Designing a minibinder against a NUMOD1 domain-containing protein

A surface crowded with lysine and arginine poses a problem of recognition: its charges are already well solvated, and a partner must accommodate both them and the nonpolar side chains between them. The target, a NUMOD1 domain-containing DNA-binding protein from Bacillaceae, presents such a site.

Target sequence: MAEQDPYLDTLNKLADNIIKRTISAIDRPKNRVYKERGIQCKIGNSRSEVREVLNKHYGEDIKRLMKKGLKPSVDRIDPFGHYELGNIQIIPLRENLSRIKNPRSVALKVTYPNGNTIVFDSISDASKYLNCKRDTIYHGIENPGINRKGLKFQIL

Starting minibinder, 94 residues: SEEESDASGLSIAEKLEIFKAIRAIRRALRRIDRGEDEDEADEVLEEILDDYEVDDLLDNFGDGDDLDELEELDEEDDDEEDDFALFKRFMRRR

Co-folded model of the target and the binder:
């Protein structure tokens, strides 16, 4: 059988993932952020085109990580931006996923009946301040009318 | 429910899948930190990134307090606990 090329296999996996998330995307829960943000692939329209761009512009970065025994990953620098030159960096897979430890909180604006507002850095902070369950806040967000206490909840 | 989902736009089943993915990531990272089964842990992480990026998982999961709560539940030192049972306990606290 033909000998496998680990570098080419890695390139193919990275390209496939970008294509799957953007061009081949199906309306699935796994792709919701991409659909909502309108994220596109600007570095090619096919696996082979994307692979050639990754090889040309990021091949040294990919090989450097592989020499260290690390799996590479494609990271968008601006998570609202596209897959394009200038918005792509190659980082270790472990580093990419370690951001689970430092999640971004959802900012919440609460409007009182008198029109005054308080902005909370997280739903958890609002829940503690208002002394109500998070589900009450989530329900108020989903039903943006005024709740029993006269409060309005808006995700920022 | 009939109203479908919360502010995230996800059903309960979809939230469960996100919960399972985050839990799997955390388990894999712990194995890597301990120097245990690192190749298997890396494979788990790669499979999750085939379907998700971190921003997708975080936007659909919650905030830092939710992750702290999950860590507290996981500290019971039972990596084989049923994901669905743990998910139900997690959702009741929200």

The structures and all effects on binding described here come from computation rather than measurement. Each trial alters the working design, the best binder so far, and substitutions are carried forward only where stated.

Trial 1. Asp6Ser changes a loop residue with no steady target contact, and Leu58Asp a helix 3 residue resting on target Ile100. The variant is predicted to bind more weakly. No reliable pose emerges, but a carboxylate would plausibly suit isoleucine poorly.

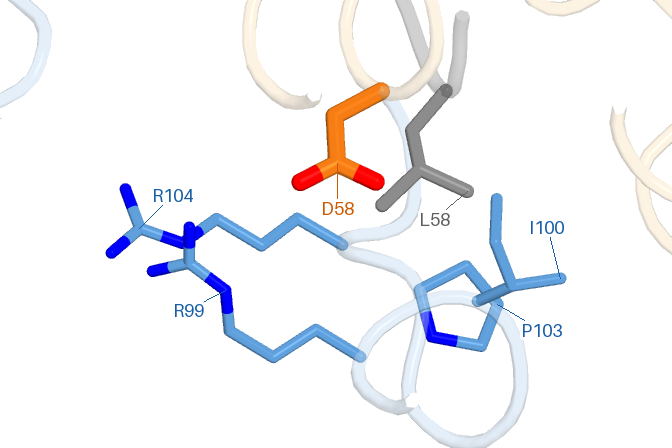
Leu58Asp, overlaid on the earlier pose, with the old side chain gray, the new one orange and target Arg99, Ile100, Pro103 and Arg104 blue. Here and below, any dashes link polar atoms that lie close in one sampled model; only those that persist from model to model count as bonds in the text.

Trial 2. Leu45Val shortens a helix 2 side chain lying against target Leu93, Arg94 and Leu97; Val54Trp enlarges one in helix 3 touching target Leu97, Arg99 and Ile100. Computed binding goes down. The binder's placement is uncertain, so lost packing and crowding remain conjectures.

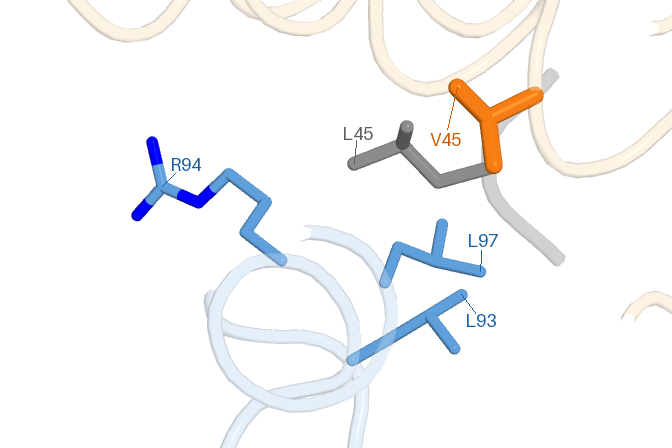
Leu45Val beside target Leu93, Arg94 and Leu97.

Trial 3. Ser8Phe alters a loop residue whose backbone hydrogen-bonds to target Arg32. Leu49Asn alters a helix 2 residue that touches target Leu93 and bonds through its backbone to Arg21. Computed binding rises sharply, and this becomes the working design. Phe8 meets target Ile141, Glu142 and Ile155, while Asn49 keeps the old contacts and adds a hydrogen bond to Arg21. Either change could be responsible.

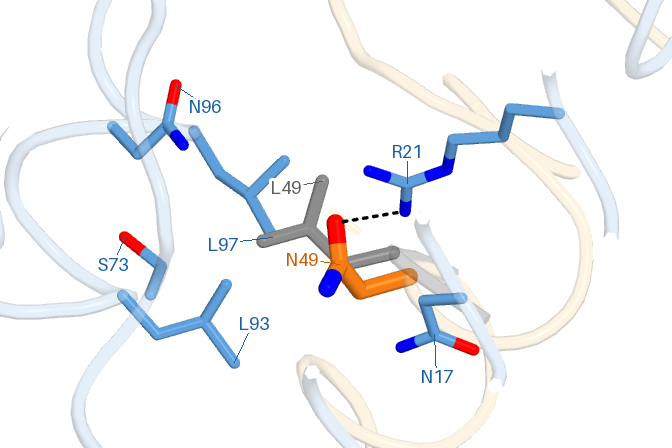
Leu49Asn among target Asn17, Arg21, Leu93 and Leu97.

Trial 4. Tyr52His changes a loop residue against target Lys30. Arg94Phe replaces the binder's last residue, which touches target Tyr138 and forms a salt bridge with Asp135. Computed binding is essentially unchanged. His52 retains Lys30 and adds a backbone hydrogen bond to target Arg21, while Phe94 meets target Arg134; gains may offset losses.

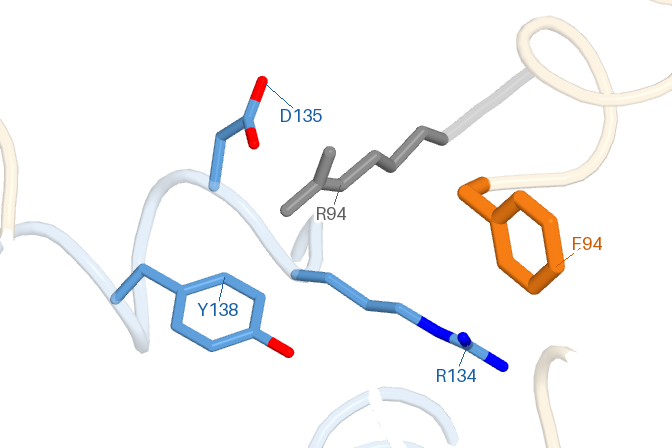
Binder Arg94Phe near target Arg134, Asp135 and Tyr138.

Trial 5. Arg26Gln alters a helix 1 contact with target Ile100, and Leu45Ile reshapes the side chain on target Leu93, Arg94 and Leu97. The variant is predicted to bind much more weakly. Both residues keep their partners, and Gln26 hydrogen-bonds to the Ile100 backbone, but the pose shifts and salt bridges to target Arg76 and Arg99 disappear. Side-chain shape may matter here.

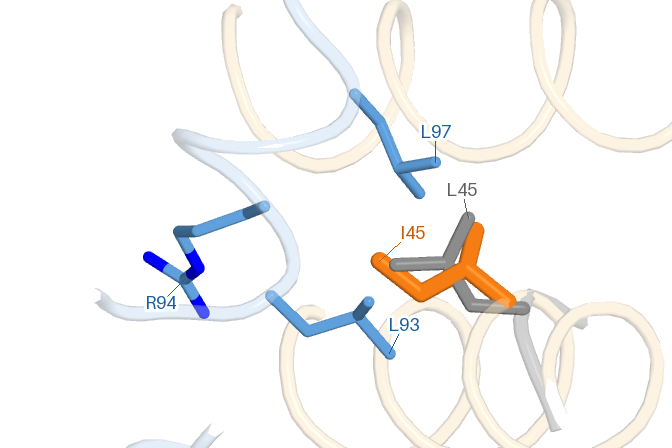
Leu45Ile against target Leu93, Arg94 and Leu97, with the old binder overlaid on the new pose.

Trial 6. Glu46Gln neutralizes a helix 2 residue touching target Lys13 and paired with Lys71; Asp63Asn neutralizes a loop residue grazing target Ile123, Ser124 and Tyr138. Computed binding holds steady. Gln46 touches both lysines and target Leu93, and Asn63 meets target Val106, perhaps compensating for the lost salt bridge.

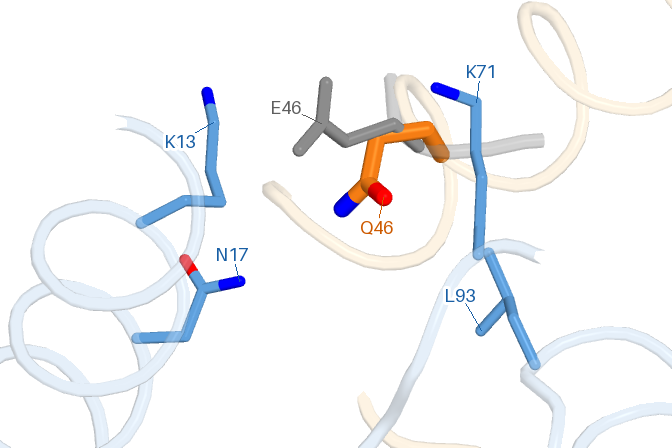
Glu46Gln with target Lys13, Asn17, Lys71 and Leu93.

Trial 7. Leu45Glu puts a charge on the residue covering target Leu93, Arg94 and Leu97, while binder Arg94Met removes one beside target Asp135 and Tyr138. Computed binding falls steeply. No dependable pose is found; the cost of burying a carboxylate is a likely contributor.

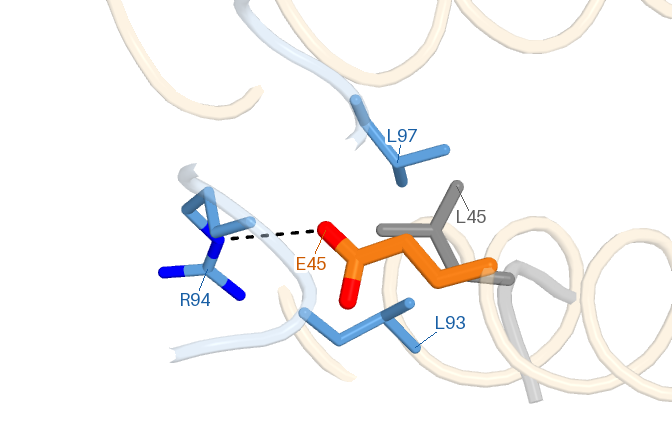
Leu45Glu beside target Leu93, Arg94 and Leu97.

Trial 8. Asp6Ser, at a position without steady contacts, accompanies Asn49Ala, which removes the amide bonded to target Arg21. Predicted binding stays about the same. Ser6 remains free, and Ala49 keeps the backbone bond and the contact with target Leu93. The amide therefore seems dispensable, suggesting that trial 3 profited from adding Phe8 or removing Leu49.

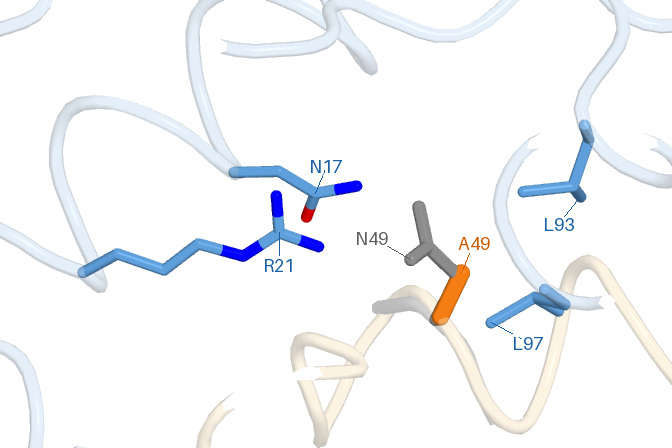
Asn49Ala among target Asn17, Arg21, Leu93 and Leu97.

Trial 9. Leu45Asp and Val54Asp place acids at two positions that touch target Leu97 and its neighbors. The variant is predicted to bind far more weakly. It cannot be placed reliably, consistent with a nonpolar patch that offers charged groups little in exchange for their water.

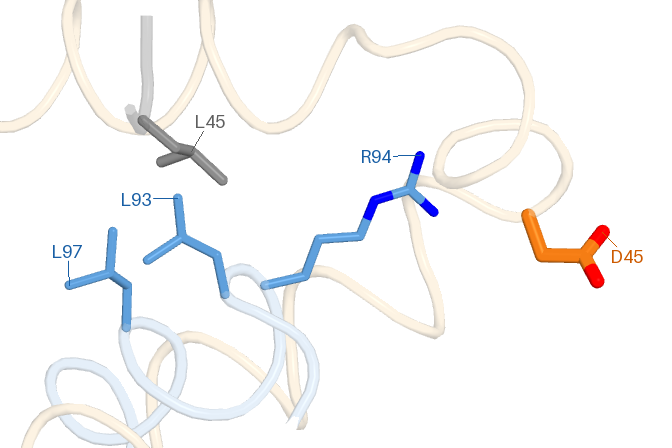
Leu45Asp, overlaid on the earlier pose, with target Leu93, Arg94 and Leu97.

Trial 10. Ser5Thr changes a loop residue lacking steady contacts; Glu53Ala trims one that lies against target Arg21 and Tyr34 and pairs with Arg99. Computed binding scarcely moves. Ala53 still touches Arg21 and Tyr34, so the salt bridge appears to contribute little.

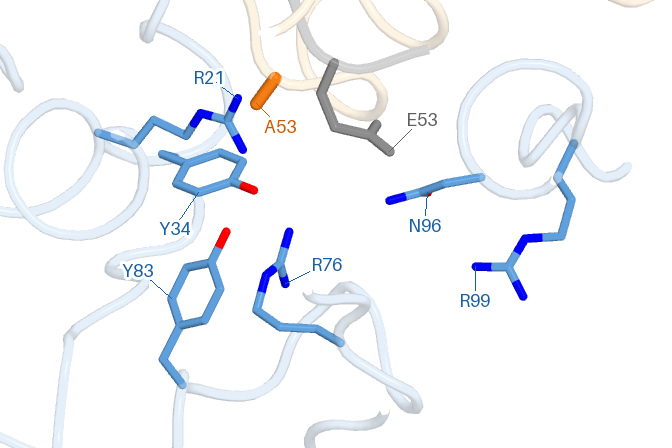
Glu53Ala near target Arg21, Tyr34, Arg76 and Arg99.

Trial 11. Asp42Asn neutralizes a helix 2 residue touching target Lys71 and paired with target Arg94; Glu53Trp adds bulk against target Arg21 and Tyr34. Computed binding drops greatly. Trp53 additionally reaches target Ile39 and Tyr83, but the pose shifts, and binder positions 38, 42 and 43 lose their salt bridges. Accommodating the indole, losing the charge, or both may displace helix 2.

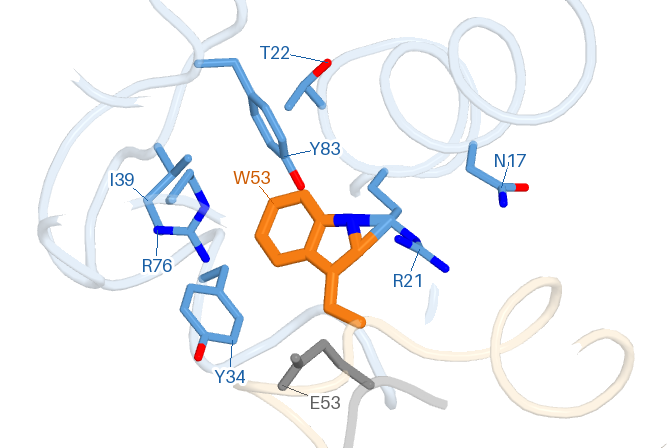
Glu53Trp among target Arg21, Tyr34, Ile39 and Tyr83.

Trial 12. Ile18Leu alters a helix 1 residue with no steady target partner, and Glu43Pro replaces a helix 2 acid paired with target Lys71. Weaker binding is predicted. Neither new residue holds a target contact; proline forfeits the salt bridge and may also strain the helix.

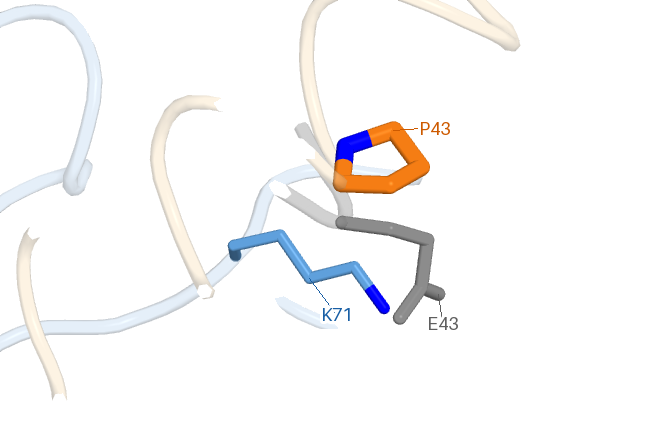
Glu43Pro beside target Lys71.

Trial 13. Asp55Asn neutralizes a helix 3 partner of target Arg76 and Arg99. Asp65Glu lengthens a helix 4 acid that hydrogen-bonds to target Ser124 and touches Arg134. The variant is predicted to bind more tightly and becomes the working design. Asn55 only brushes target Arg76 and Pro79, while Glu65 keeps its contacts and adds a salt bridge to Arg134. Longer reach may explain the gain, though neither substitution is tested alone.

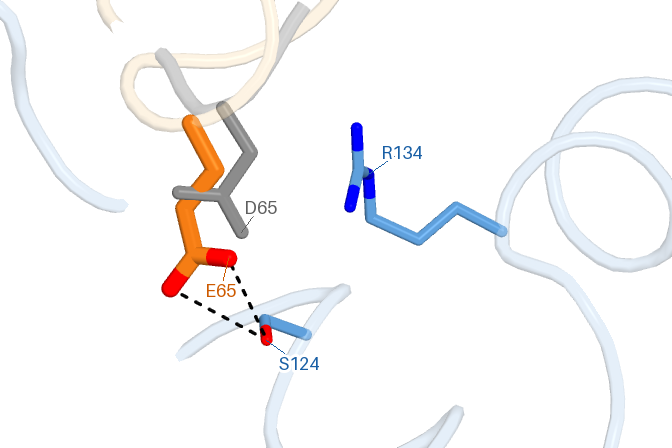
Asp65Glu with target Ser124 and Arg134.

Trial 14. Ile22Val shortens a helix 1 residue grazing target Ile100, and Leu58Glu replaces the leucine now lying on target Arg99 and Ile100. Computed binding goes down. Val22 remains marginal and Glu58 keeps only Ile100, while salt bridges to target Lys101 and Arg134 are lost. Charge beside isoleucine may again be unfavorable.

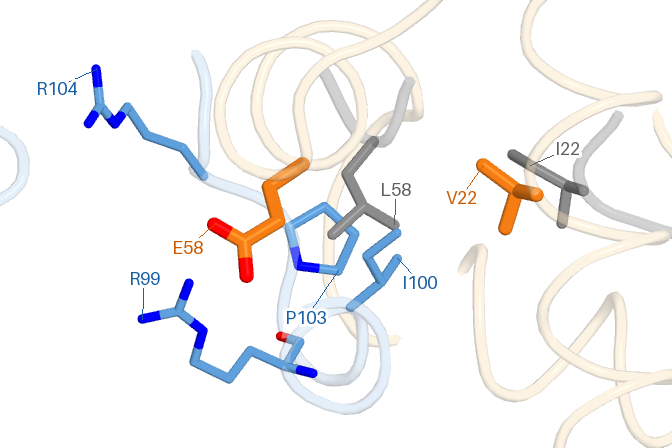
Leu58Glu and Ile22Val near target Arg99, Ile100, Pro103 and Arg104.

Trial 15. Ser5Pro, at a loop position without steady contacts, joins Leu58Glu at the contact with target Arg99 and Ile100. Much weaker binding is predicted. Pro5 stays free, the same two salt bridges vanish, and binder Glu65 approaches the like charge of target Asp125. The contacts do not clearly explain the larger loss.

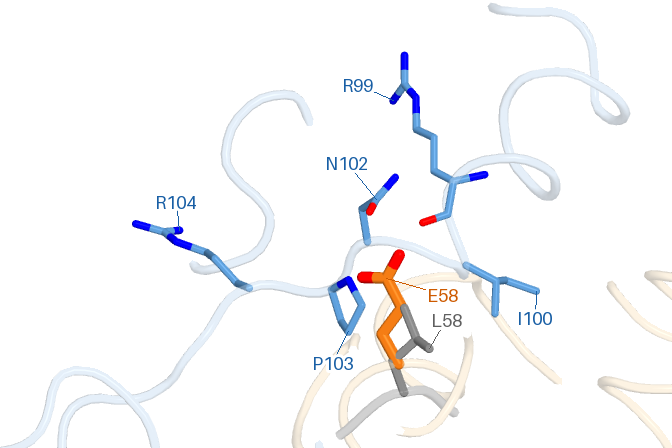
Leu58Glu beside target Arg99, Ile100, Asn102 and Pro103.

Trial 16. Leu58Glu, again facing target Arg99 and Ile100, is paired with Asp78Gly, at a loop position with no steady partner. Computed binding declines. Gly78 remains unengaged; Glu58 hydrogen-bonds to the Ile100 backbone, but binder Asp33 again loses target Lys101. Three losses with different companions implicate the shared Leu58Glu.

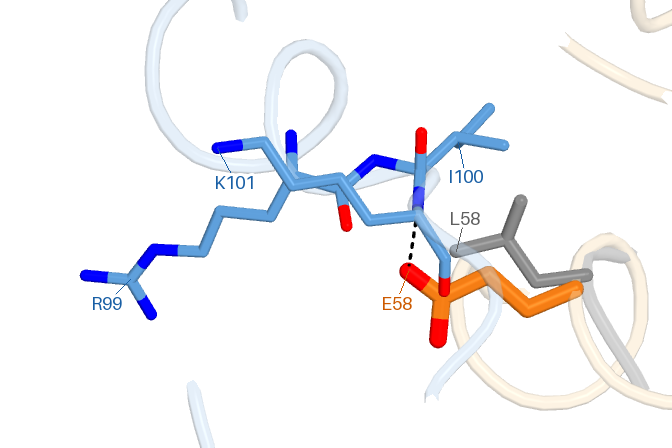
Leu58Glu with target Arg99, Ile100 and Lys101, the old binder overlaid on the new pose.

Trial 17. Glu46Lys reverses a charge beside target Lys13 and Lys71; Asp56Glu lengthens a helix 3 residue touching target Tyr34 and bonded to the Val33 backbone. The variant is predicted to bind far more weakly. The pose shifts, Lys46 sits near Lys13 with no salt bridge to Lys71, and Glu56 bonds instead to the backbone of target Asn31. Since glutamine was tolerated at position 46, repulsion is a plausible cause.

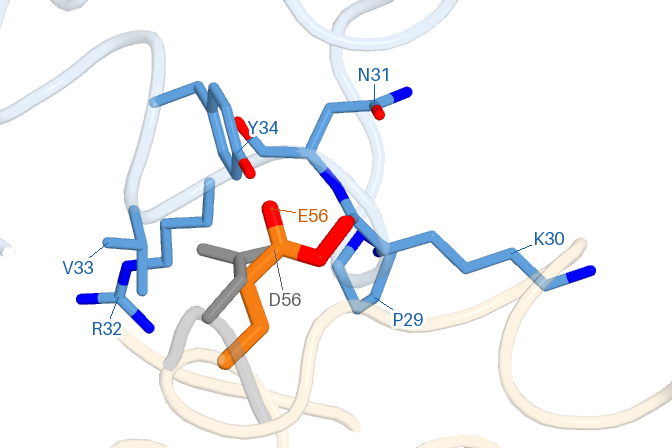
Asp56Glu near target Asn31, Val33 and Tyr34.

Trial 18. Arg26Gln changes a contact with target Ile100. Asp50Phe replaces a helix 2 acid that pairs with target Lys13, hydrogen-bonds to Asn17 and bonds through its backbone to Lys20. Computed binding goes down sharply. In a shifted pose, Gln26 hardly reaches Ile100 and Phe50 merely rests on Asn17. Losing the polar network probably matters, although Arg26Gln also appeared in trial 5's large loss.

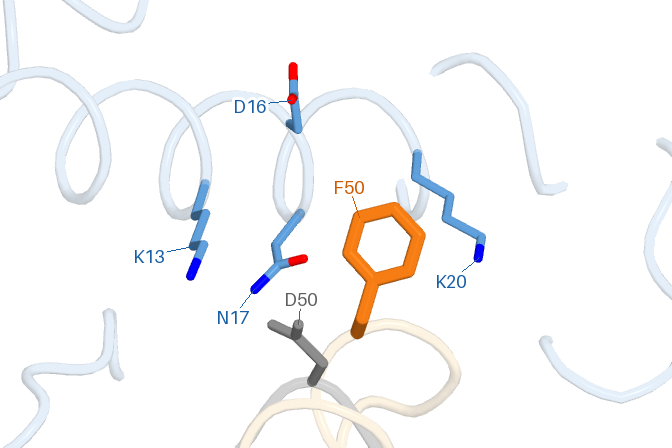
Asp50Phe among target Lys13, Asp16, Asn17 and Lys20.

The best design overall comes from trial 13. It carries Ser8Phe, Leu49Asn, Asp55Asn and Asp65Glu, and is predicted to bind much more tightly than the start, with a confidently modelled interface.

Final sequence: SEEESDAFGLSIAEKLEIFKAIRAIRRALRRIDRGEDEDEADEVLEEINDDYEVNDLLDNFGDGEDLDELEELDEEDDDEEDDFALFKRFMRRR

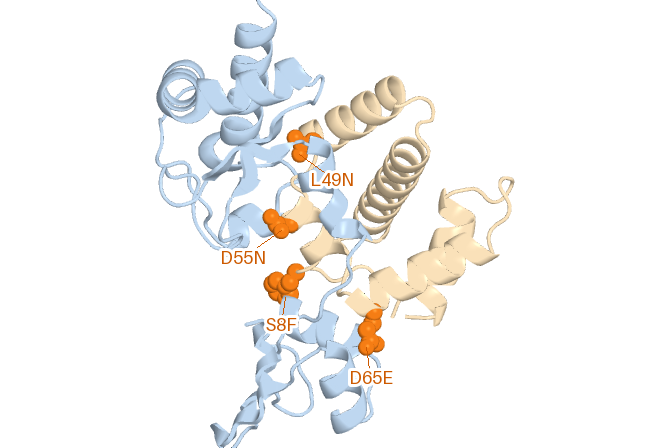
The final complex, with the target pale blue, the binder pale orange and side chains differing from the start as orange spheres.

The predictions favor a nonpolar center surrounded by acids. Binder Ile25, Leu29, Leu45, Val54 and Leu58 cover the patch around target Leu93, Leu97 and Ile100. Around them, binder Asp33 pairs with target Lys101, Glu38 and Asp42 with target Arg94, Glu43 and Glu46 with target Lys71, Asp50 with target Lys13, and Glu65 and Asp66 with target Arg134. Not every acid seems necessary, since binder positions 46, 53 and 55 each accept a modest neutral residue. Position 49 accepts asparagine or alanine, and the role of Phe8 is uncertain because it is absent from the final contacts.

With the caution that every substitution was tried in a pair, the predictions favor keeping the binder's Leu45, Leu58, Arg26 and Asp50. They disfavor acids at positions 45, 54 and 58, tryptophan at 53 or 54, proline at 43, and a positive charge at 46.